Engineer: A phenylalanine on an exposed strand marks this site on TmoD, toluene-4-monooxygenase system protein D from Thermoprotei.

The target sequence is: MSLELTLETILDKYQIMDLSKLPQNMVGPVLMKDEFSYAVVEALARDNPNTFKGVLDRGSYIRVVGERELILNKTTLEEVIGMDVRFPGEVEVRMSAFAGKIIVRGDYIKWHLDL

The starting minibinder, 94 residues long, is: QRIKIQSFEGKRFQVAPPPNEKVVELVFDLALKARQKLLRAAAKKLNISFDEAMRKLEKKIDFGKSTPEVEYPVEEVKEVIEKANQKLLEELLQ

The predicted pose of the binder on its target:
């Protein structure tokens, strides 16, 4: 029996509890709350071990917090979900906003600052 | 009081750093609520599921296009986001 990605499991793993520790140079997407978006969070945590800081639950949405940069790789997302993803479209319809600048390609999305 | 927004044809809203975090949270809340309202309205008017509305949005939008960054007074941000999403809704209904 595999572990399902739910809001509860994502918050147990990644919720930022102490808001005073949020970095100043935050980047990352705002995502609607669905299973696909939770897989995006897991993929971001896997591929950004040093810059991924966690998630914030804001009621109607989750906010992914990275410091200075985050990259979402199509291949990692497909590995997490266990099936092919229509990339980047399936991500972008769930991402209503983001902090920082964005690069969108067929095989990755990157949020970053101009450094 | 002011915030830079780069609207990708009403599809998503970038907030340029380093912004005041209260303003950032306002924009994020408005943008998500507008996106959900758009999808629910499209689903209702086209008599399709929410998932089907999301698929139509995915197919209708050229996510590769960008527009210039524009600064707005914070008090105008709600109208900007809502107008952009209304235009996008009209495009989905065509």
């Amino acid at each position: 029996m595999s572990l399902e990605l739910t809001l509860e499991t994502i918050l147990d793993k990644y919720q930022i509890m102490d808001l005073s520790k949020l970095p100043q140079n935050m980047v990352g997407p705002v995502l609607m709350k669905d299973e696909f978006s939770y897989a995006v969070v897991e993929a971001l945590a896997r591929d950004n071990p040093n810059t991924f800081k966690g998630v914030l639950d804001r009621g109607s949405y989750i906010r992914v917090v990275g410091e200075r940069e985050l990259i979402l790789n199509k291949t990692t997302l497909e590995e997490v979900i266990g099936m092919d993803v229509r990339f980047p479209g399936e991500v972008e319809v769930r991402m209503s906003a983001f902090a920082g600048k964005i690069i969108v390609r067929g095989d990755y999305i990157k949020w970053h600052l101009d450094l | 009081q002011r915030i830079k927004i780069q609207s990708f044809e009403g599809k998503r809203f970038q907030v340029a750093p380093p912004p005041n975090e209260k303003v950032v949270e306002l924009v994020f809340d408005l943008a998500l609520k507008a996106r959900q309202k758009l999808l629910r309205a499209a689903a209702k008017k086209l008599n399709i599921s929410f998932d089907e509305a999301m698929r139509k949005l995915e197919k209708k939008i050229d996510f590769g296009k960008s527009t210039p960054e524009v600064e707005y007074p914070v008090e105008e941000v709600k109208e900007v986001i809502e107008k952009a999403n209304q235009k996008l809704l009209e495009e989905l209904l065509q």

How do they meet?

Analyst: That residue is target Phe98. The binder's second strand pairs with the backbone there and at target Ser96. Its first helix lies across target Val30, Met32 and Tyr61, and its second reaches target Val93. All structures and outcomes here are computed rather than measured, with each effect coming from a comparison of predicted interfaces.

Engineer: Binder Leu32, in the first helix, rests against target Met32, Ser60 and Tyr61. Is the L32F variant predicted to bind more strongly?

Analyst: Yes, it is predicted to bind far more strongly, and becomes the running best. Phe32 touches the same residues, while binder Asp29 gains a salt bridge to target Arg58 and a hydrogen bond to target Tyr61. The broad, flat ring probably fills this patch better and may help seat the helix.

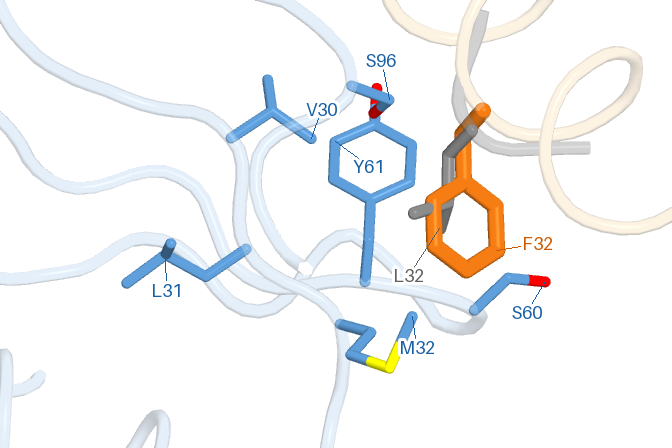
L32F beside target Met32, Ser60 and Tyr61, with the old side chain gray, the new one orange and target residues blue. Here and below, any dashes link polar atoms that lie close in one sampled model; the text counts only contacts that most of the models share.

Engineer: Binder Arg12, on the second strand, forms a salt bridge with target Glu92 and touches target Phe98. Evaluate R12M: better binder, worse binder, or equivalent?

Analyst: Equivalent in the prediction, so Arg12 stays. Methionine gives up the salt bridge and lies against target Met95 and Phe98. The added nonpolar contact may offset the lost charge pair.

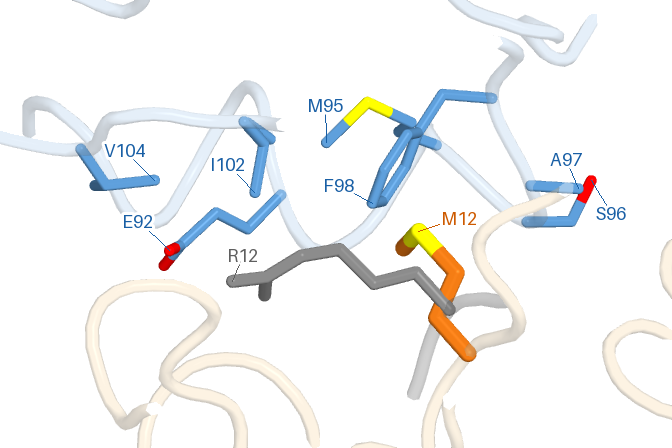
R12M with target Glu92, Met95 and Phe98.

Engineer: Binder Lys11 only grazes target Met95 and Ser96, next to Arg12 and its contacts with target Glu92 and Phe98. Do K11G and R12I together weaken or strengthen the association?

Analyst: They strengthen the modelled association, and both are carried forward. Gly11 just brushes target Ser96, while Ile12 fits against target Glu92, Met95 and Phe98. Binder Arg35 also gains a hydrogen bond to the backbone of target Met95. Isoleucine may suit this largely nonpolar patch, and glycine may let the strand adjust, but neither mutation can be credited alone.

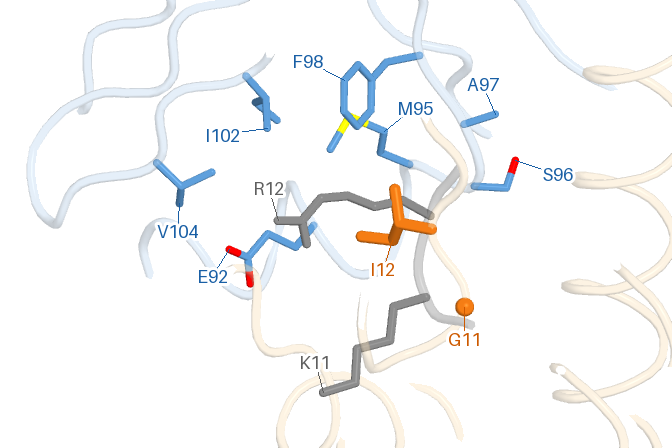
K11G and R12I near target Glu92, Met95, Ser96 and Phe98.

Engineer: With binder Ile12 now against target Glu92, Met95 and Phe98, does I12K lose or gain affinity relative to the running best?

Analyst: It loses predicted affinity, so Ile12 remains. Lysine keeps those neighbors and adds a salt bridge to target Glu92, but the backbone hydrogen bond between binder Val15 and target Gly100 disappears. The charge pair may not repay the cost of partly burying lysine and disturbing the strand pairing.

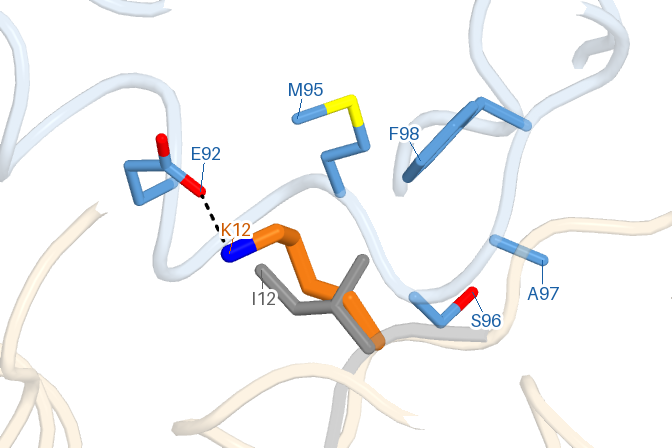
I12K alongside target Glu92, Met95 and Phe98.

Engineer: Binder Glu69, in a loop, forms a salt bridge with target Lys101. Does E69W reduce affinity?

Analyst: No, computed affinity stays about the same, and the running best stands. Tryptophan finds no lasting target contact, and binder Gln14 and Val15 lose contacts around target Gly100. The salt bridge probably contributes little, as is common for charge pairs exposed to water.

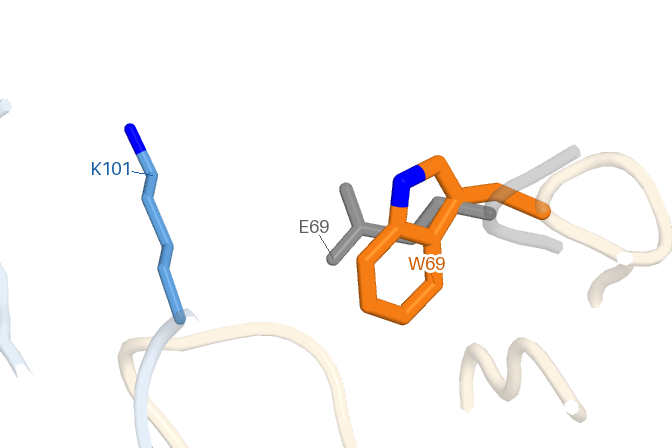
E69W with target Lys101.

Engineer: Binder Phe32 covers target Met32, Ser60 and Tyr61. Is the F32H variant predicted to bind more strongly?

Analyst: No, it appears comparable, and Phe32 is kept. Histidine covers the same residues and adds hydrogen bonds to the side chain and backbone of target Ser60. A flat ring may be what matters, with the new bonds roughly paying for taking a polar group out of water.

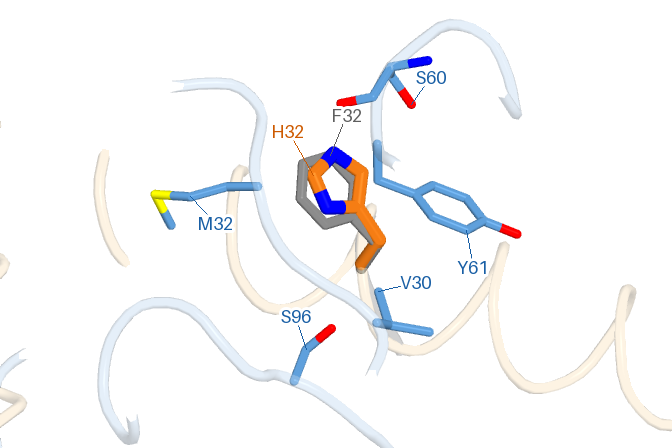
F32H next to target Met32, Ser60 and Tyr61.

Engineer: F32L puts leucine back where the ring meets target Met32, Ser60 and Tyr61. Better binder, worse binder, or equivalent?

Analyst: A worse binder by prediction, so phenylalanine stays. Leucine reaches the same residues, but binder Asp29 loses its links to target Arg58 and Tyr61 and bonds to target Ser60 instead. This mirrors L32F and supports the inference that a ring here helps position the neighboring part of the helix.

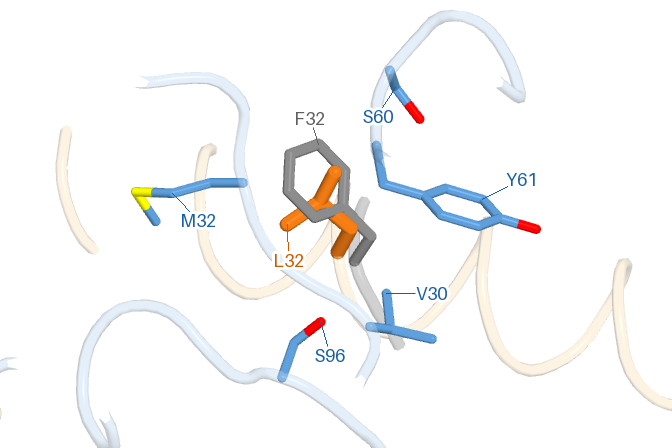
F32L among target Val30, Met32, Ser60 and Tyr61.

Engineer: In the first helix, binder Val24 skims target Arg63, and binder Asp29 has those links to target Arg58 and Tyr61. Does the variant with V24Q and D29Y weaken or strengthen the association?

Analyst: It is predicted to do neither, and the pair is not kept. Gln24 hydrogen bonds to target Arg63, while Tyr29 leans on target Tyr61 without aspartate's polar links. Gains and losses may cancel, though the separate effects are unknown.

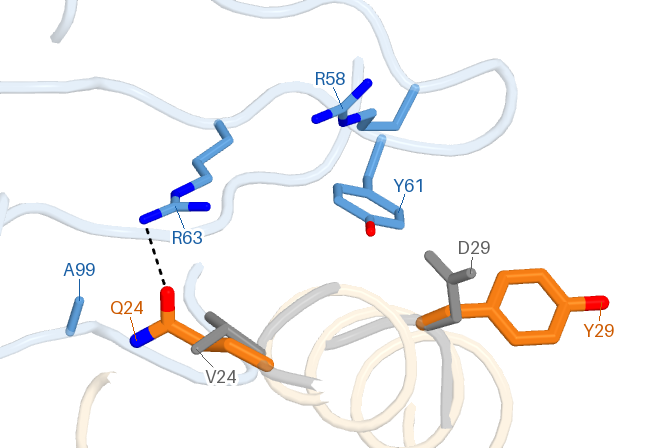
V24Q and D29Y with target Arg58, Tyr61 and Arg63.

Engineer: Binder Pro18 sits in a loop and makes no persistent contact with the target. Does P18H lose or gain affinity relative to the running best?

Analyst: It gains predicted affinity and joins the running best. Histidine makes no persistent contact either, so the contacts do not explain the result. Replacing proline might relax the loop between the second strand and the first helix, but that is conjecture.

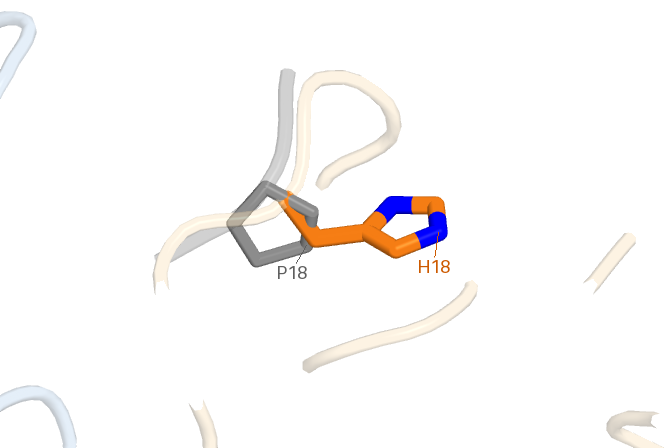
P18H on the binder, with no target residue near enough to be drawn.

Engineer: Back at binder Ile12, which touches target Glu92, Met95 and Phe98, does I12H reduce affinity?

Analyst: No, expected affinity is about unchanged, and Ile12 stays. Histidine contacts target Glu92, Met95 and Ser96, and hydrogen bonds to the backbone of the first two. Those bonds may compensate for losing contact with target Phe98, so this position need not be strictly nonpolar.

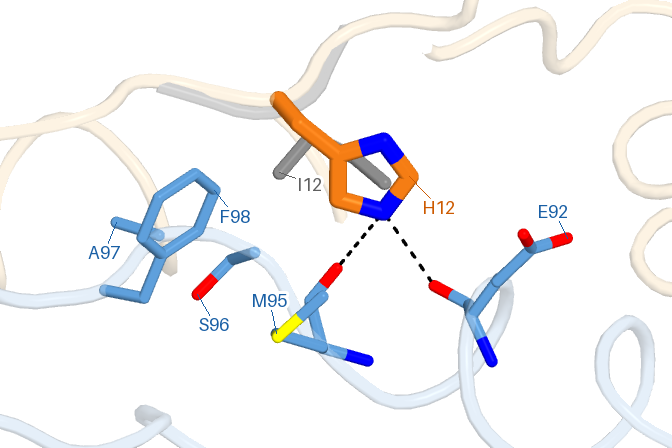
I12H near target Glu92, Met95, Ser96 and Phe98.

Engineer: Binder Glu25, in the first helix, lies along target Arg58 and forms a salt bridge with it. Is E25D predicted to bind more strongly?

Analyst: No, it looks comparable, so Glu25 is retained. Aspartate keeps both interactions and adds a salt bridge to target Arg63. Either acid seems to suit this basic patch, and sharing one charge between two arginines may add little.

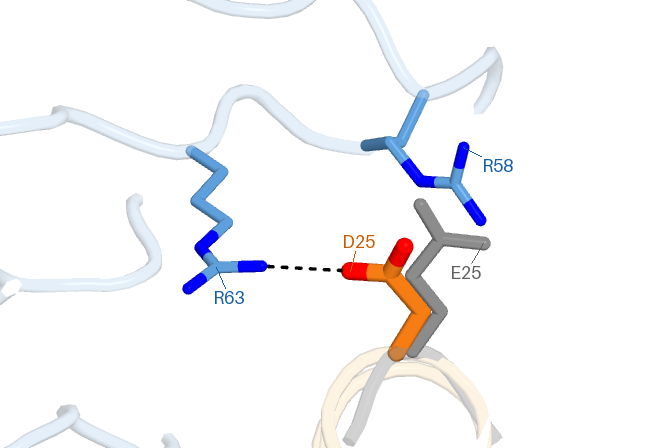
E25D with target Arg58 and Arg63.

Engineer: A helical turn earlier, binder Glu21 touches target Met26 and pairs with the charge of target Arg63. Evaluate E21D: better, worse, or equivalent?

Analyst: Equivalent as modelled, leaving the running best unchanged. Aspartate preserves both contacts, and binder Glu25 picks up a salt bridge to target Arg63. The long, flexible arginine can probably accommodate either length of acid.

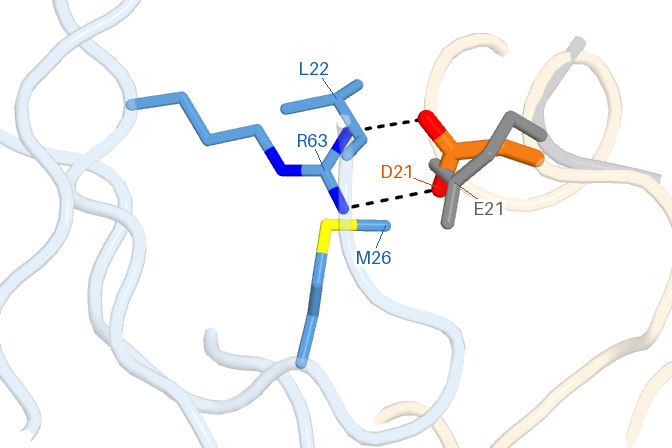
E21D beside target Leu22, Met26 and Arg63.

Engineer: I12V trims the binder isoleucine that meets target Glu92, Met95 and Phe98. Does it weaken or strengthen the association?

Analyst: Neither, according to the prediction, and isoleucine remains. Valine retains only the contact with target Phe98. Its branched shape suits a strand, as isoleucine's does, and filling the whole patch appears unnecessary.

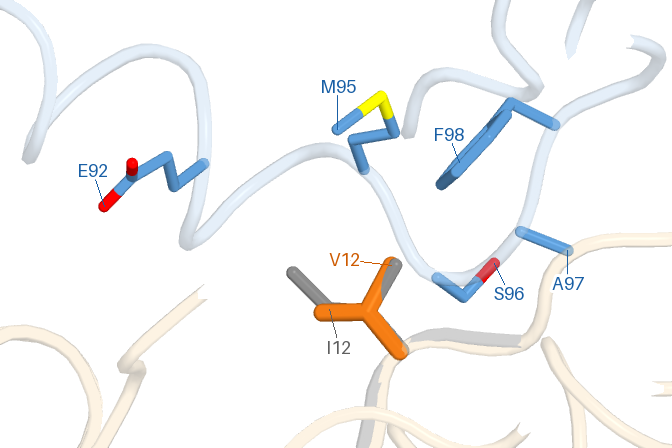
I12V with target Glu92, Met95 and Phe98.

Engineer: Binder Phe13, on the second strand, makes backbone hydrogen bonds with target Ser96 and Phe98. Does F13I lose or gain affinity?

Analyst: Neither gain nor loss is predicted, so Phe13 stays. Isoleucine makes the same bonds, with a few contacts shifting elsewhere. Because this position pairs through its main chain, another side chain that favors strands can plausibly serve as well.

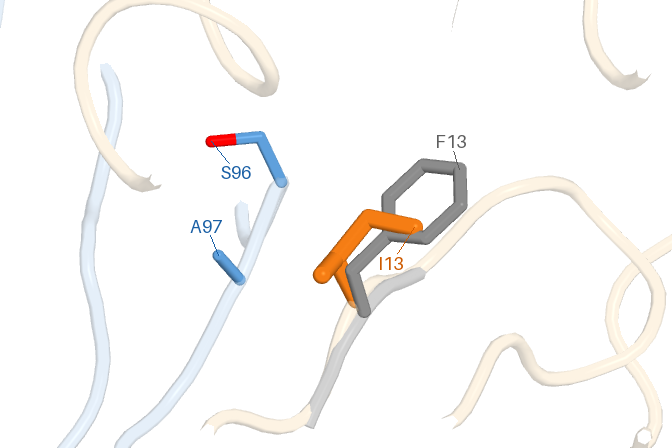
F13I next to target Ser96 and Ala97.

Engineer: Binder Ala31, in the first helix, sits against target Ser96. Does A31L reduce affinity?

Analyst: No, it leaves computed affinity much as it is, and alanine is kept. Leucine touches target Ala97 instead. Binder Arg35 gains a hydrogen bond to the backbone of target Glu92, while binder Val15 loses its bond to target Gly100. The extra bulk seems to rearrange contacts without a net benefit.

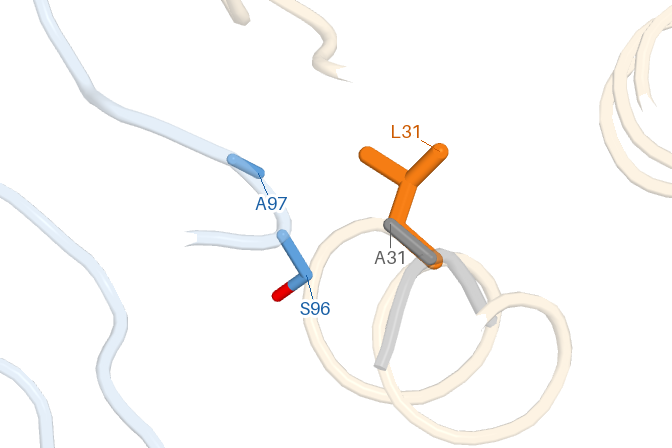
A31L near target Ser96 and Ala97.

Engineer: Binder Gln14, on the second strand, stretches over target Phe98, Gly100 and Lys101. Is Q14S predicted to bind more strongly?

Analyst: No, it appears comparable, and Gln14 remains. Serine touches only target Phe98, while binder Pro17 gains contact with target Leu113. Glutamine's longer reach may matter little, or the new contact may make up for it.

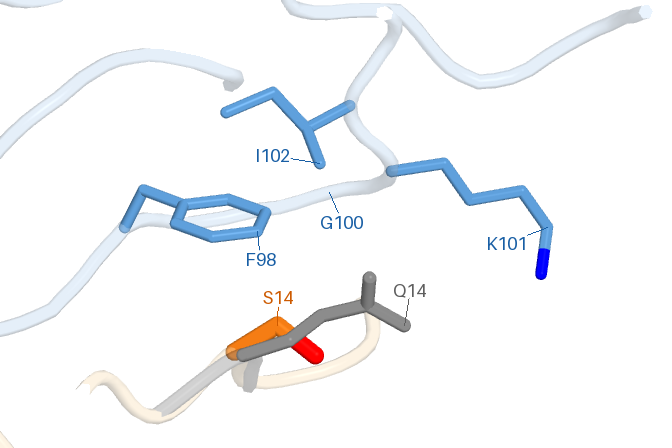
Q14S with target Phe98, Gly100 and Lys101.

Engineer: Which design ranks highest overall?

Analyst: The variant carrying K11G, R12I, P18H and L32F. It is predicted to bind far better than the start, and its interface is modelled with confidence.

Its sequence is: QRIKIQSFEGGIFQVAPHPNEKVVELVFDLAFKARQKLLRAAAKKLNISFDEAMRKLEKKIDFGKSTPEVEYPVEEVKEVIEKANQKLLEELLQ

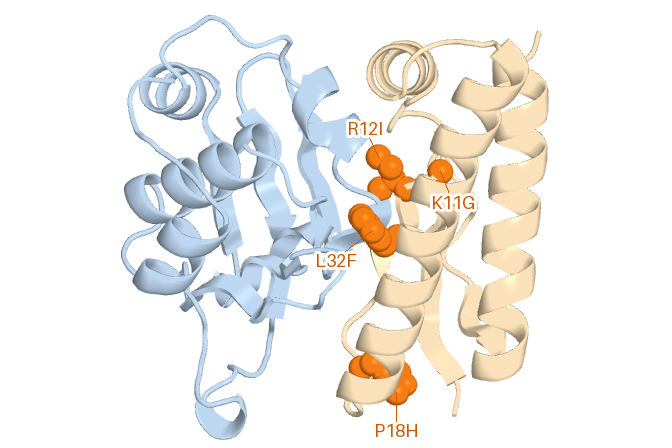
The whole final complex, with the target pale blue, the binder pale orange and the side chains that differ from the start as orange spheres.

Engineer: What does this target want from a binder?

Analyst: The predictions favor a paired strand backed by a closely fitted helix. Binder Phe13 and Val15 supply backbone bonds along target Ser96, Phe98 and Gly100, while binder Phe8, Ile12, Phe28 and Phe63 surround target Phe98. Binder Met54, Leu57 and Ile61 cover target Val93. Several of these, including Phe28 with its broad contacts, are never varied, so their importance is inferred from the structure alone.

The clearest preference is for a ring at binder position 32, against target Met32, Ser60 and Tyr61: phenylalanine or histidine, rather than leucine. With glycine at binder position 11, position 12 accepts isoleucine, valine or histidine, and lysine is the one to avoid despite its salt bridge. Removing that positive charge is not sufficient in every setting, since methionine only matches arginine beside Lys11. Histidine is also favored over proline at binder position 18, for reasons the contacts leave open.

Acids of either length at binder positions 21 and 25 complement target Arg63 and Arg58. Extra salt bridges there, or more bulk at binder positions 31 and 69, bring no predicted gain. The predictions favor securing the ring's fit and the strand pairing before adding charge pairs around them.